The target is the omega subunit of bacterial DNA-directed RNA polymerase. The site on it combines two loop segments with the helical surface beside them, and the binder is a nanobody. All structures and effects described here are computational predictions of the interface, not measurements.

Target sequence: MARITVDDCLDRIQNRFDLTLAAAYRARQVASGASAFVEPGRHKPTVIALREIAAGHVGKEVLNRGKA

Starting nanobody: QVQLQESGGGLVQAGGSLRLSCAASGTSISIYSGGWYRQAPGKEREFVATISIGGTTEYADSVKGRFTISRDNAKNTVYLQMNSLKPEDTAVYYCAVLDGRYDGKEYWGQGTQVTVSS

Co-folded model of the target and the binder:
């Protein structure tokens, strides 16, 4: 199984700060029971989130900071 | 509100084929990732296949080469073509979509039963 790197994710979310925040936000959703949109295997939620970003399932828009 | 309805399940002999459909209402699926999951009695729900907005697919190792996920945005539907079915594929199959370009919210269907007899 190929590993996902931060560089692979940067092709999707070019700002490293936005990437970190989007991955953290999504990882929290996965840790709280959201279903993974990549094969989860035994990966930690943070790895799943990064793989989802790299595969194009999750974008920086999840950070929608204007929402209550 | 987003609603998903699965169809196409049923009883089929081993080696047979079924095509599951997941019809969406209340939104366009063109803005979501789609996915199929399954749950056999007494087991945890397991990942089967997903398709991104851009069309990138991923499959569980147990179904690679036999199952194909696809989407038809004009019909607002996600499909799962299941070929070479085995008794171990017996489960309730659930469709889900992910709003990964907004808030990461996911929506689920109610499931459709697939039973593969030996």
């Amino acid at each position: 199984m190929a590993r996902i790197t931060v560089d692979d994710c940067l092709d999707r979310i070019q700002n490293r700060f936005d990437l970190t925040l989007a991955a953290a936000y999504r990882a929290r959703q996965v840790a709280s029971g959201a279903s993974a949109f990549v094969e989860p295997g035994r990966h930690k939620p943070t790895v799943i989130a990064l793989r989802e970003i790299a595969a194009g399932h999750v974008g920086k828009e999840v950070l929608n900071r204007g929402k209550a | 509100q987003v609603q998903l309805q699965e169809s196409g399940g049923g009883l089929v002999q081993a080696g047979g084929s079924l095509r599951l459909s997941c019809a969406a209402s209340g939104t366009s699926i063109s803005i979501y990732s789609g996915g199929w999951y399954r749950q056999a009695p007494g087991k945890e729900r397991e990942f089967v296949a997903t398709i991104s907005i851009g069309g990138t697919t991923e499959y569980a190792d147990s179904v690679k080469g036999r199952f194909t996920i696809s989407r038809d945005n004009a019909k607002n539907t996600v499909y799962l073509q299941m070929n070479s079915l085995k008794p171990e594929d017996t489960a309730v199959y659930y469709c889900a979509v992910l709003d990964g370009r907004y808030d990461g919210k996911e929506y689920w269907g109610q499931g459709t039963q697939v039973t593969v007899s030996s």

Numbering runs sequentially along each chain, without an antibody scheme. Substitutions are always in the binder, and each design is compared with the baseline, the best design so far.

## Design 1: positions 50, 59 and 102

The substitutions are T to L at position 50 and Y to N at positions 59 and 102. In CDR2, T50 packs against the target's F37 and hydrogen-bonds to its backbone, while Y59 grazes target E39. Y102, in CDR3, grazes target E61 and V62.

Predicted binding is much weaker. No reliable pose emerges, and the three effects cannot be separated.

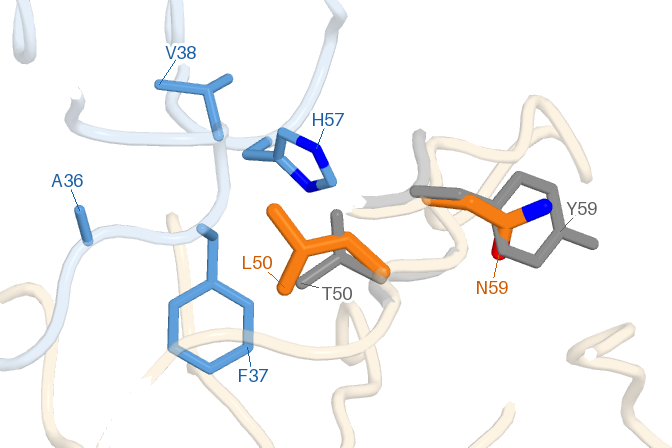
T to L at position 50 and Y to N at 59, overlaid on the baseline pose near target F37 and H57, with old side chains gray, new ones orange and target residues blue. These views use one predicted model apiece and draw its polar contacts as dashes; the text follows the consensus of the predictions, so the two can differ.

## Design 2: position 103

CDR3 receives D to Q at position 103, where the backbone hydrogen-bonds to target Q29.

This is predicted to be tolerated, and the baseline stays. Q103 keeps the bond, which needs no particular side chain, and reaches target R65. The binder's G100 loses a backbone bond to target G59, possibly offsetting that gain.

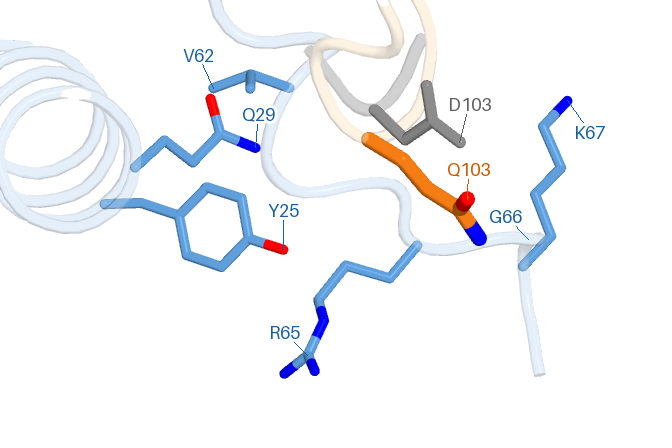
D to Q at position 103, near target Q29 and R65.

## Design 3: positions 58 and 101

E to Y at position 58 accompanies R to G at position 101. E58, in CDR2, forms a salt bridge with target R51, packs against V38 and E39, and bonds to E39's backbone despite their like charges. R101, in CDR3, brushes target E61.

The design ranks worse, with no dependable pose. Tyrosine may be too bulky here, or glycine may loosen CDR3.

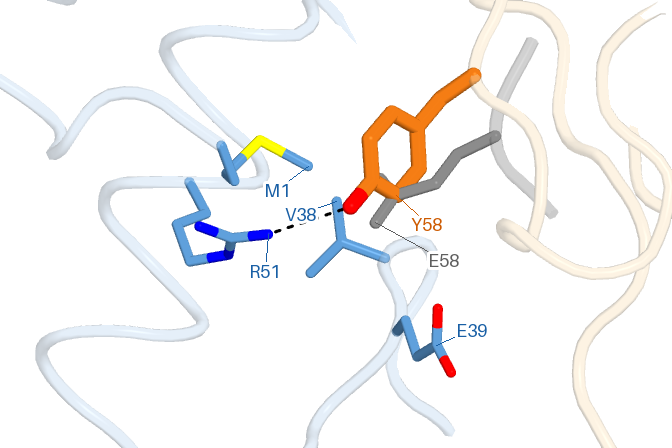
E to Y at position 58, near target V38, E39 and R51.

## Design 4: position 33

This design makes S to N at position 33 in CDR1. The serine touches target F37 and H57, hydrogen-bonding to the latter.

Predicted binding is essentially unchanged, so the baseline stands. N33 bonds to the backbone of target H57, and the binder's T50 and S52 also gain contact with that histidine. Meanwhile E58 lets go of target E39, suggesting an even trade.

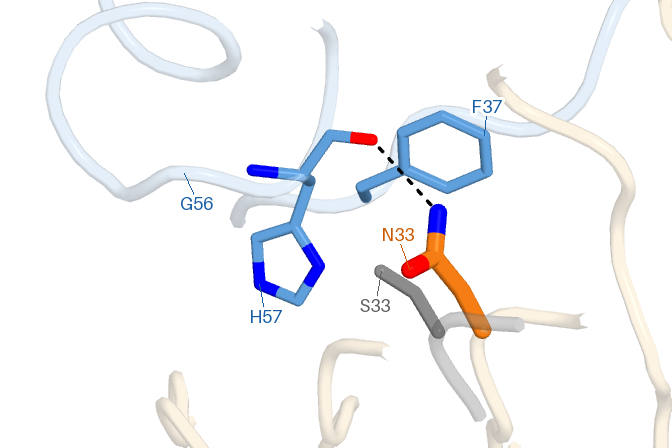
S to N at position 33, near target F37 and H57.

## Design 5: positions 50 and 58

Here T to F at position 50 joins E to G at position 58. T50 holds target F37, and E58 contacts target V38, E39 and R51.

The pair is predicted to be severely damaging, and no convincing pose results. A rigid ring may crowd F37, while glycine gives up all side-chain contacts at 58.

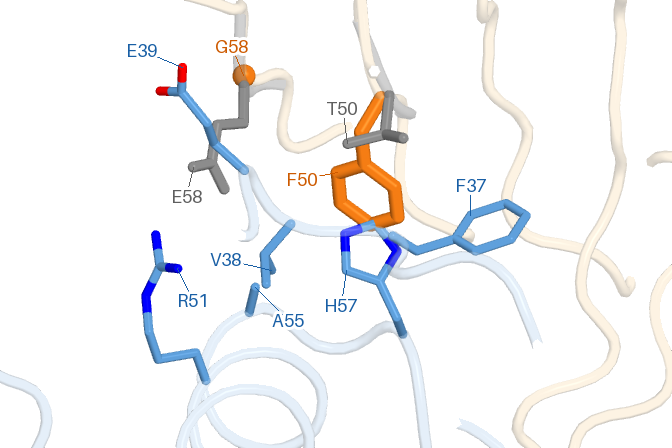
T to F at position 50 and E to G at 58, overlaid on the baseline pose near target F37, E39 and R51.

## Design 6: positions 98 and 104

CDR3 takes L to G at position 98 and G to S at position 104. L98 rests against target R26 and F37, whereas G104 only skims target R26, Q29 and V62.

Predicted binding is weaker and the pose is uncertain. Removing leucine plausibly exposes the hydrophobic ring of F37, although the serine could contribute.

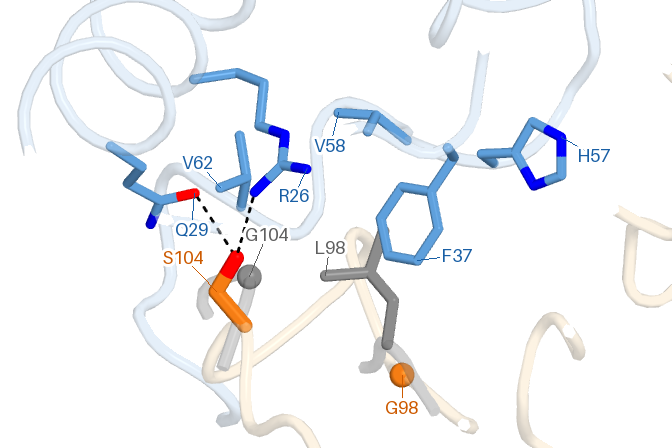
L to G at position 98 and G to S at 104, near target R26, Q29 and F37.

## Design 7: positions 98 and 102

L to E at position 98 is combined with Y to R at position 102. The leucine packs against target R26 and F37, and the tyrosine lightly touches target E61 and V62.

This design ranks far worse and finds no reliable pose. Burying a carboxylate against F37 would be costly, making E98 a plausible but unproven cause.

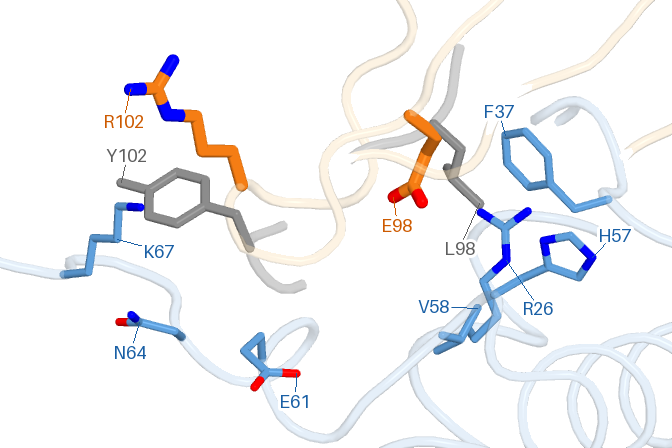
L to E at position 98 and Y to R at 102, near target R26, F37 and E61.

## Design 8: positions 50, 56 and 59

CDR2 receives T to N at position 50, T to P at position 56 and Y to N at position 59. T50 grips target F37, while T56 and Y59 graze target A55 and E39, respectively.

The combination is predicted to be damaging, leaving the pose unresolved. Asparagine offers F37 little nonpolar surface, and proline may distort the loop. N59 also appears in design 1, hinting that Y59 supports the binder's own structure.

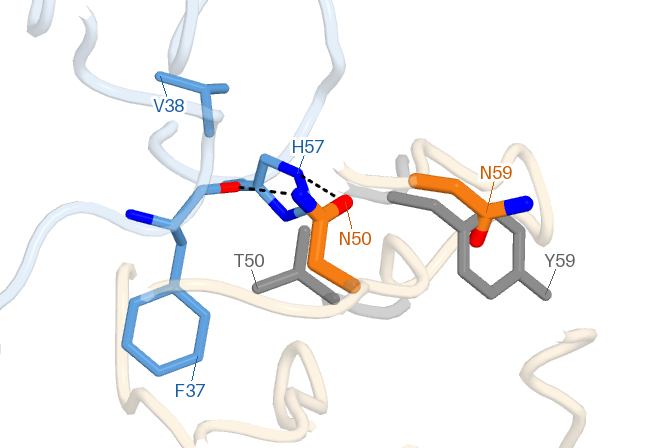
T to N at position 50 and Y to N at 59, near target F37, V38 and H57.

## Design 9: positions 98, 100 and 104

The substitutions are L to P at position 98 and G to R at positions 100 and 104. L98 contacts target R26 and F37, G100 bonds backbone to backbone with target G59, and G104 lies at the interface's edge.

It ranks worse, without a trustworthy pose. Proline and two long, charged side chains could each disturb the shape of CDR3.

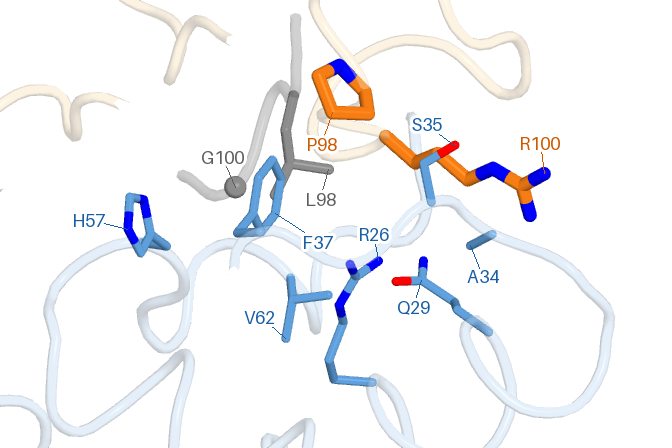
L to P at position 98 and G to R at 100, near target R26, F37 and H57.

## Design 10: positions 33, 50 and 56

This design combines S to N at position 33, T to L at position 50 and T to S at position 56. S33 bonds to target H57, T50 bonds to the backbone of target F37, and T56 grazes target A55.

Predicted binding is stronger, and all three enter the baseline. The pose shifts: L50 packs against target F37 and H57, N33 bonds to H57's backbone, and S56 remains peripheral. The binder's S52 and E58 also engage H57, and E58 is no longer close to target E39's like charge.

Leucine probably suits the two rings, but no design isolates it. Its presence here suggests that design 1 suffers from the accompanying tyrosine replacements.

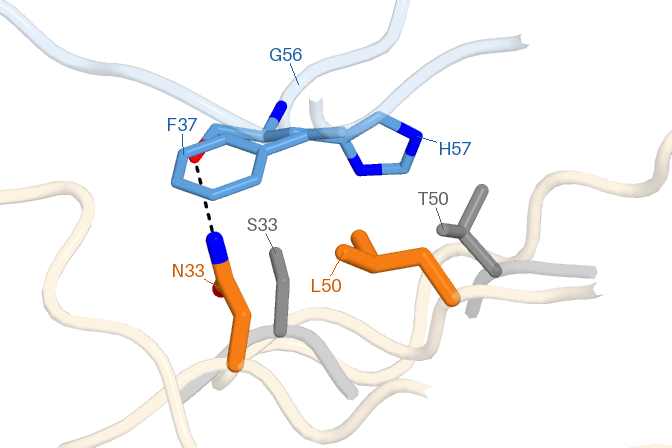
S to N at position 33 and T to L at 50, near target F37, G56 and H57.

## Design 11: positions 98 and 101

L to I at position 98 comes with R to K at position 101. In the current baseline, L98 packs against target F37 and R101 against target E61.

These substitutions are predicted to be highly damaging, with no credible pose. Both preserve the general chemistry, so shape may matter: isoleucine branches nearer the backbone, and lysine lacks arginine's flat tip.

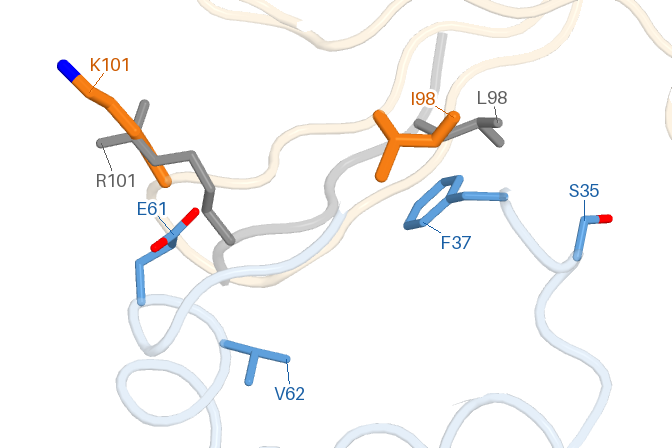
L to I at position 98 and R to K at 101, near target F37 and E61.

## Design 12: position 58

The only substitution is E to S at position 58. The glutamate now touches target V38 and H57, hydrogen-bonding to H57.

The change is predicted to be advantageous and is carried forward. S58 retains the bond and packing with H57, although it loses V38. With the original salt bridge already gone, a small hydroxyl probably serves the histidine without the cost of burying a charge.

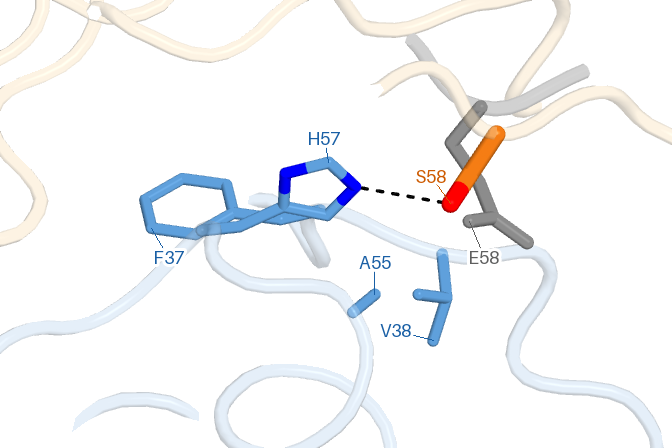
E to S at position 58, near target V38 and H57.

## Design 13: positions 58 and 101

S to Y at position 58 is paired with R to H at position 101. S58 bonds to target H57. R101 packs against target E61 and shares a backbone bond with target V62.

Predicted binding is far weaker, and no pose is well supported. As in design 3, tyrosine at 58 coincides with losing R101, so either crowding or the missing arginine could be responsible.

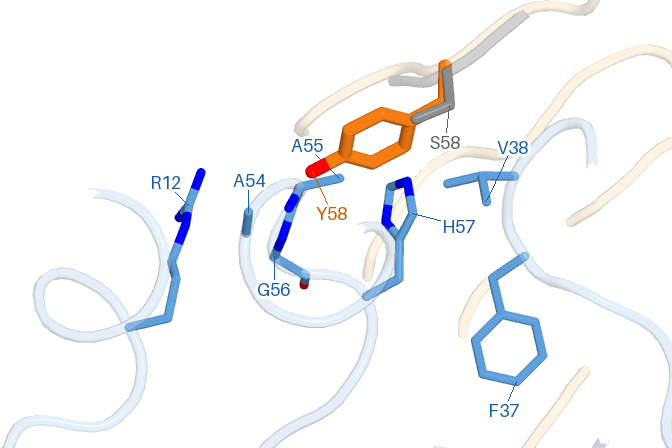
S to Y at position 58, overlaid on the baseline pose near target V38 and H57.

## Design 14: positions 100 and 103

CDR3 receives G to A at position 100 and D to Q at position 103. G100 now only skims target F37 and H57 through G59, and D103 brushes target Q29.

The design ranks better and becomes the baseline. A100 packs against target F37, while Q103 has no lasting target contact. The binder's Y102 gains packing with target Y25, and R101 loses its bond to target V62. Alanine's methyl may fill a small gap, but Q103 is tested alone only on an earlier baseline, so the credit remains uncertain.

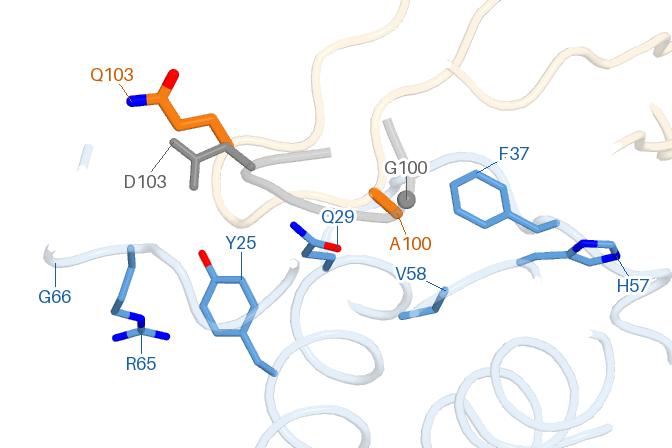
G to A at position 100 and D to Q at 103, near target Y25, Q29 and F37.

## Design 15: position 102

This design makes Y to F at position 102. The tyrosine packs against target Y25, N64 and R65, and its backbone bonds to target Y25 and Q29.

The substitution is predicted to be tolerated but brings no gain, so Y102 stays. F102 keeps the packing without those backbone bonds, suggesting that neither they nor the hydroxyl are essential.

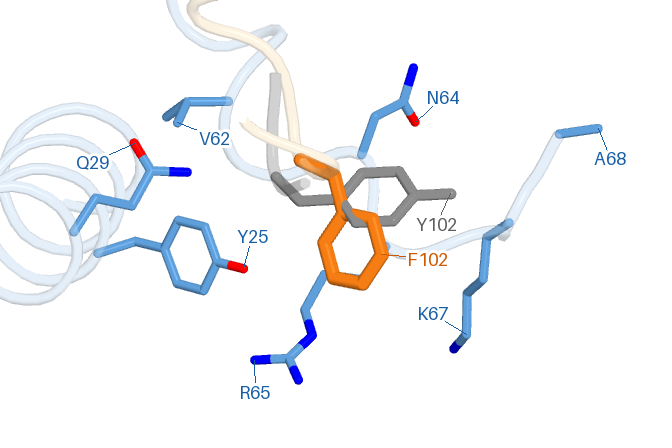
Y to F at position 102, near target Y25, N64 and R65.

## Design 16: positions 50, 98 and 101

The substitutions are L to T at position 50, L to G at position 98 and R to Y at position 101. Both leucines pack against target F37, with L50 also touching H57. R101 contacts target E61 and bonds through its backbone to target Q29.

Predicted binding is weaker. T50 hydrogen-bonds to target F37 and H57, and Y101 to target E61. However, G98 hardly reaches F37, and the binder's A100 loses that contact too. The new polar bonds apparently cannot replace the hydrophobic packing.

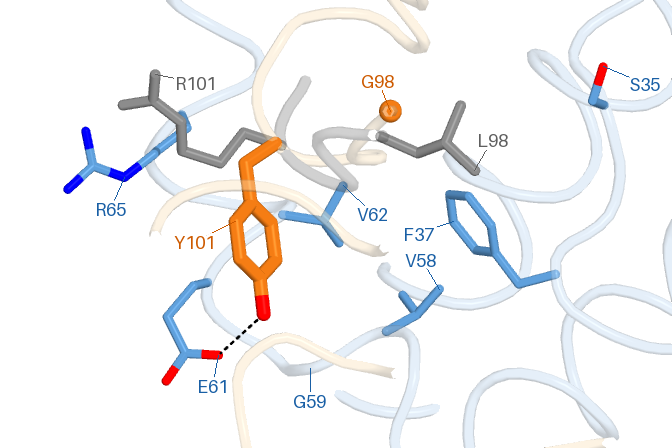
L to G at position 98 and R to Y at 101, near target F37, E61 and V62.

## Design 17: positions 57 and 102

T to S at position 57 accompanies Y to R at position 102. The binder's T57 grazes target H57, while Y102 lies against target Y25, N64 and R65.

The design ranks about level, leaving the baseline in place. S57 stays marginal. R102 packs against target Y25 and R65, keeps the backbone bonds to Y25 and Q29, and adds others to V62 and N64. Its long side chain seems to stand in for the ring, which strengthens the suspicion against E98 in design 7.

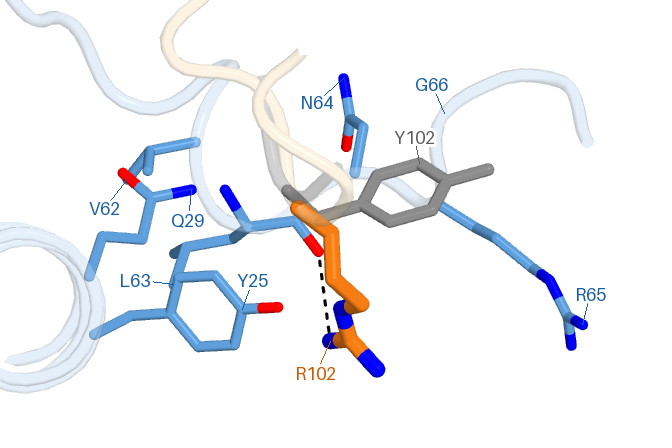
Y to R at position 102, near target Y25, Q29 and R65.

## What this target wants

Design 14 is the best overall, carrying N33, L50, S56, S58, A100 and Q103. Its predicted binding is much stronger than the starting nanobody's, and the modelled interface is moderately confident.

Final sequence: QVQLQESGGGLVQAGGSLRLSCAASGTSISIYNGGWYRQAPGKEREFVALISIGGSTSYADSVKGRFTISRDNAKNTVYLQMNSLKPEDTAVYYCAVLDARYQGKEYWGQGTQVTVSS

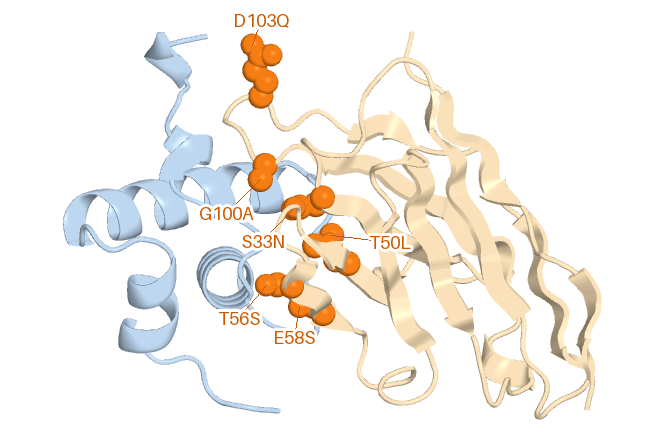
The final complex, with the target pale blue, the binder pale orange and substituted side chains as orange spheres.

The predictions favor nonpolar packing around target F37, supplied by the binder's L50, L98, A100 and framework F47. Target H57 is served by compact, uncharged hydrogen-bonding partners, N33 and S58, with serine at 58 the only gain traced to a single substitution. The binder's Y37, E106 and W108 hold target S35 and A36, though they are never varied. On the helical side, R101 meets target E61, and position 102 accepts tyrosine, phenylalanine or arginine against target Y25 and R65.

The predictions argue against replacing L98, R101 or Y59, and against aromatic bulk at 50 or 58. Each of these changes appears only alongside other substitutions, so the warnings remain inferences.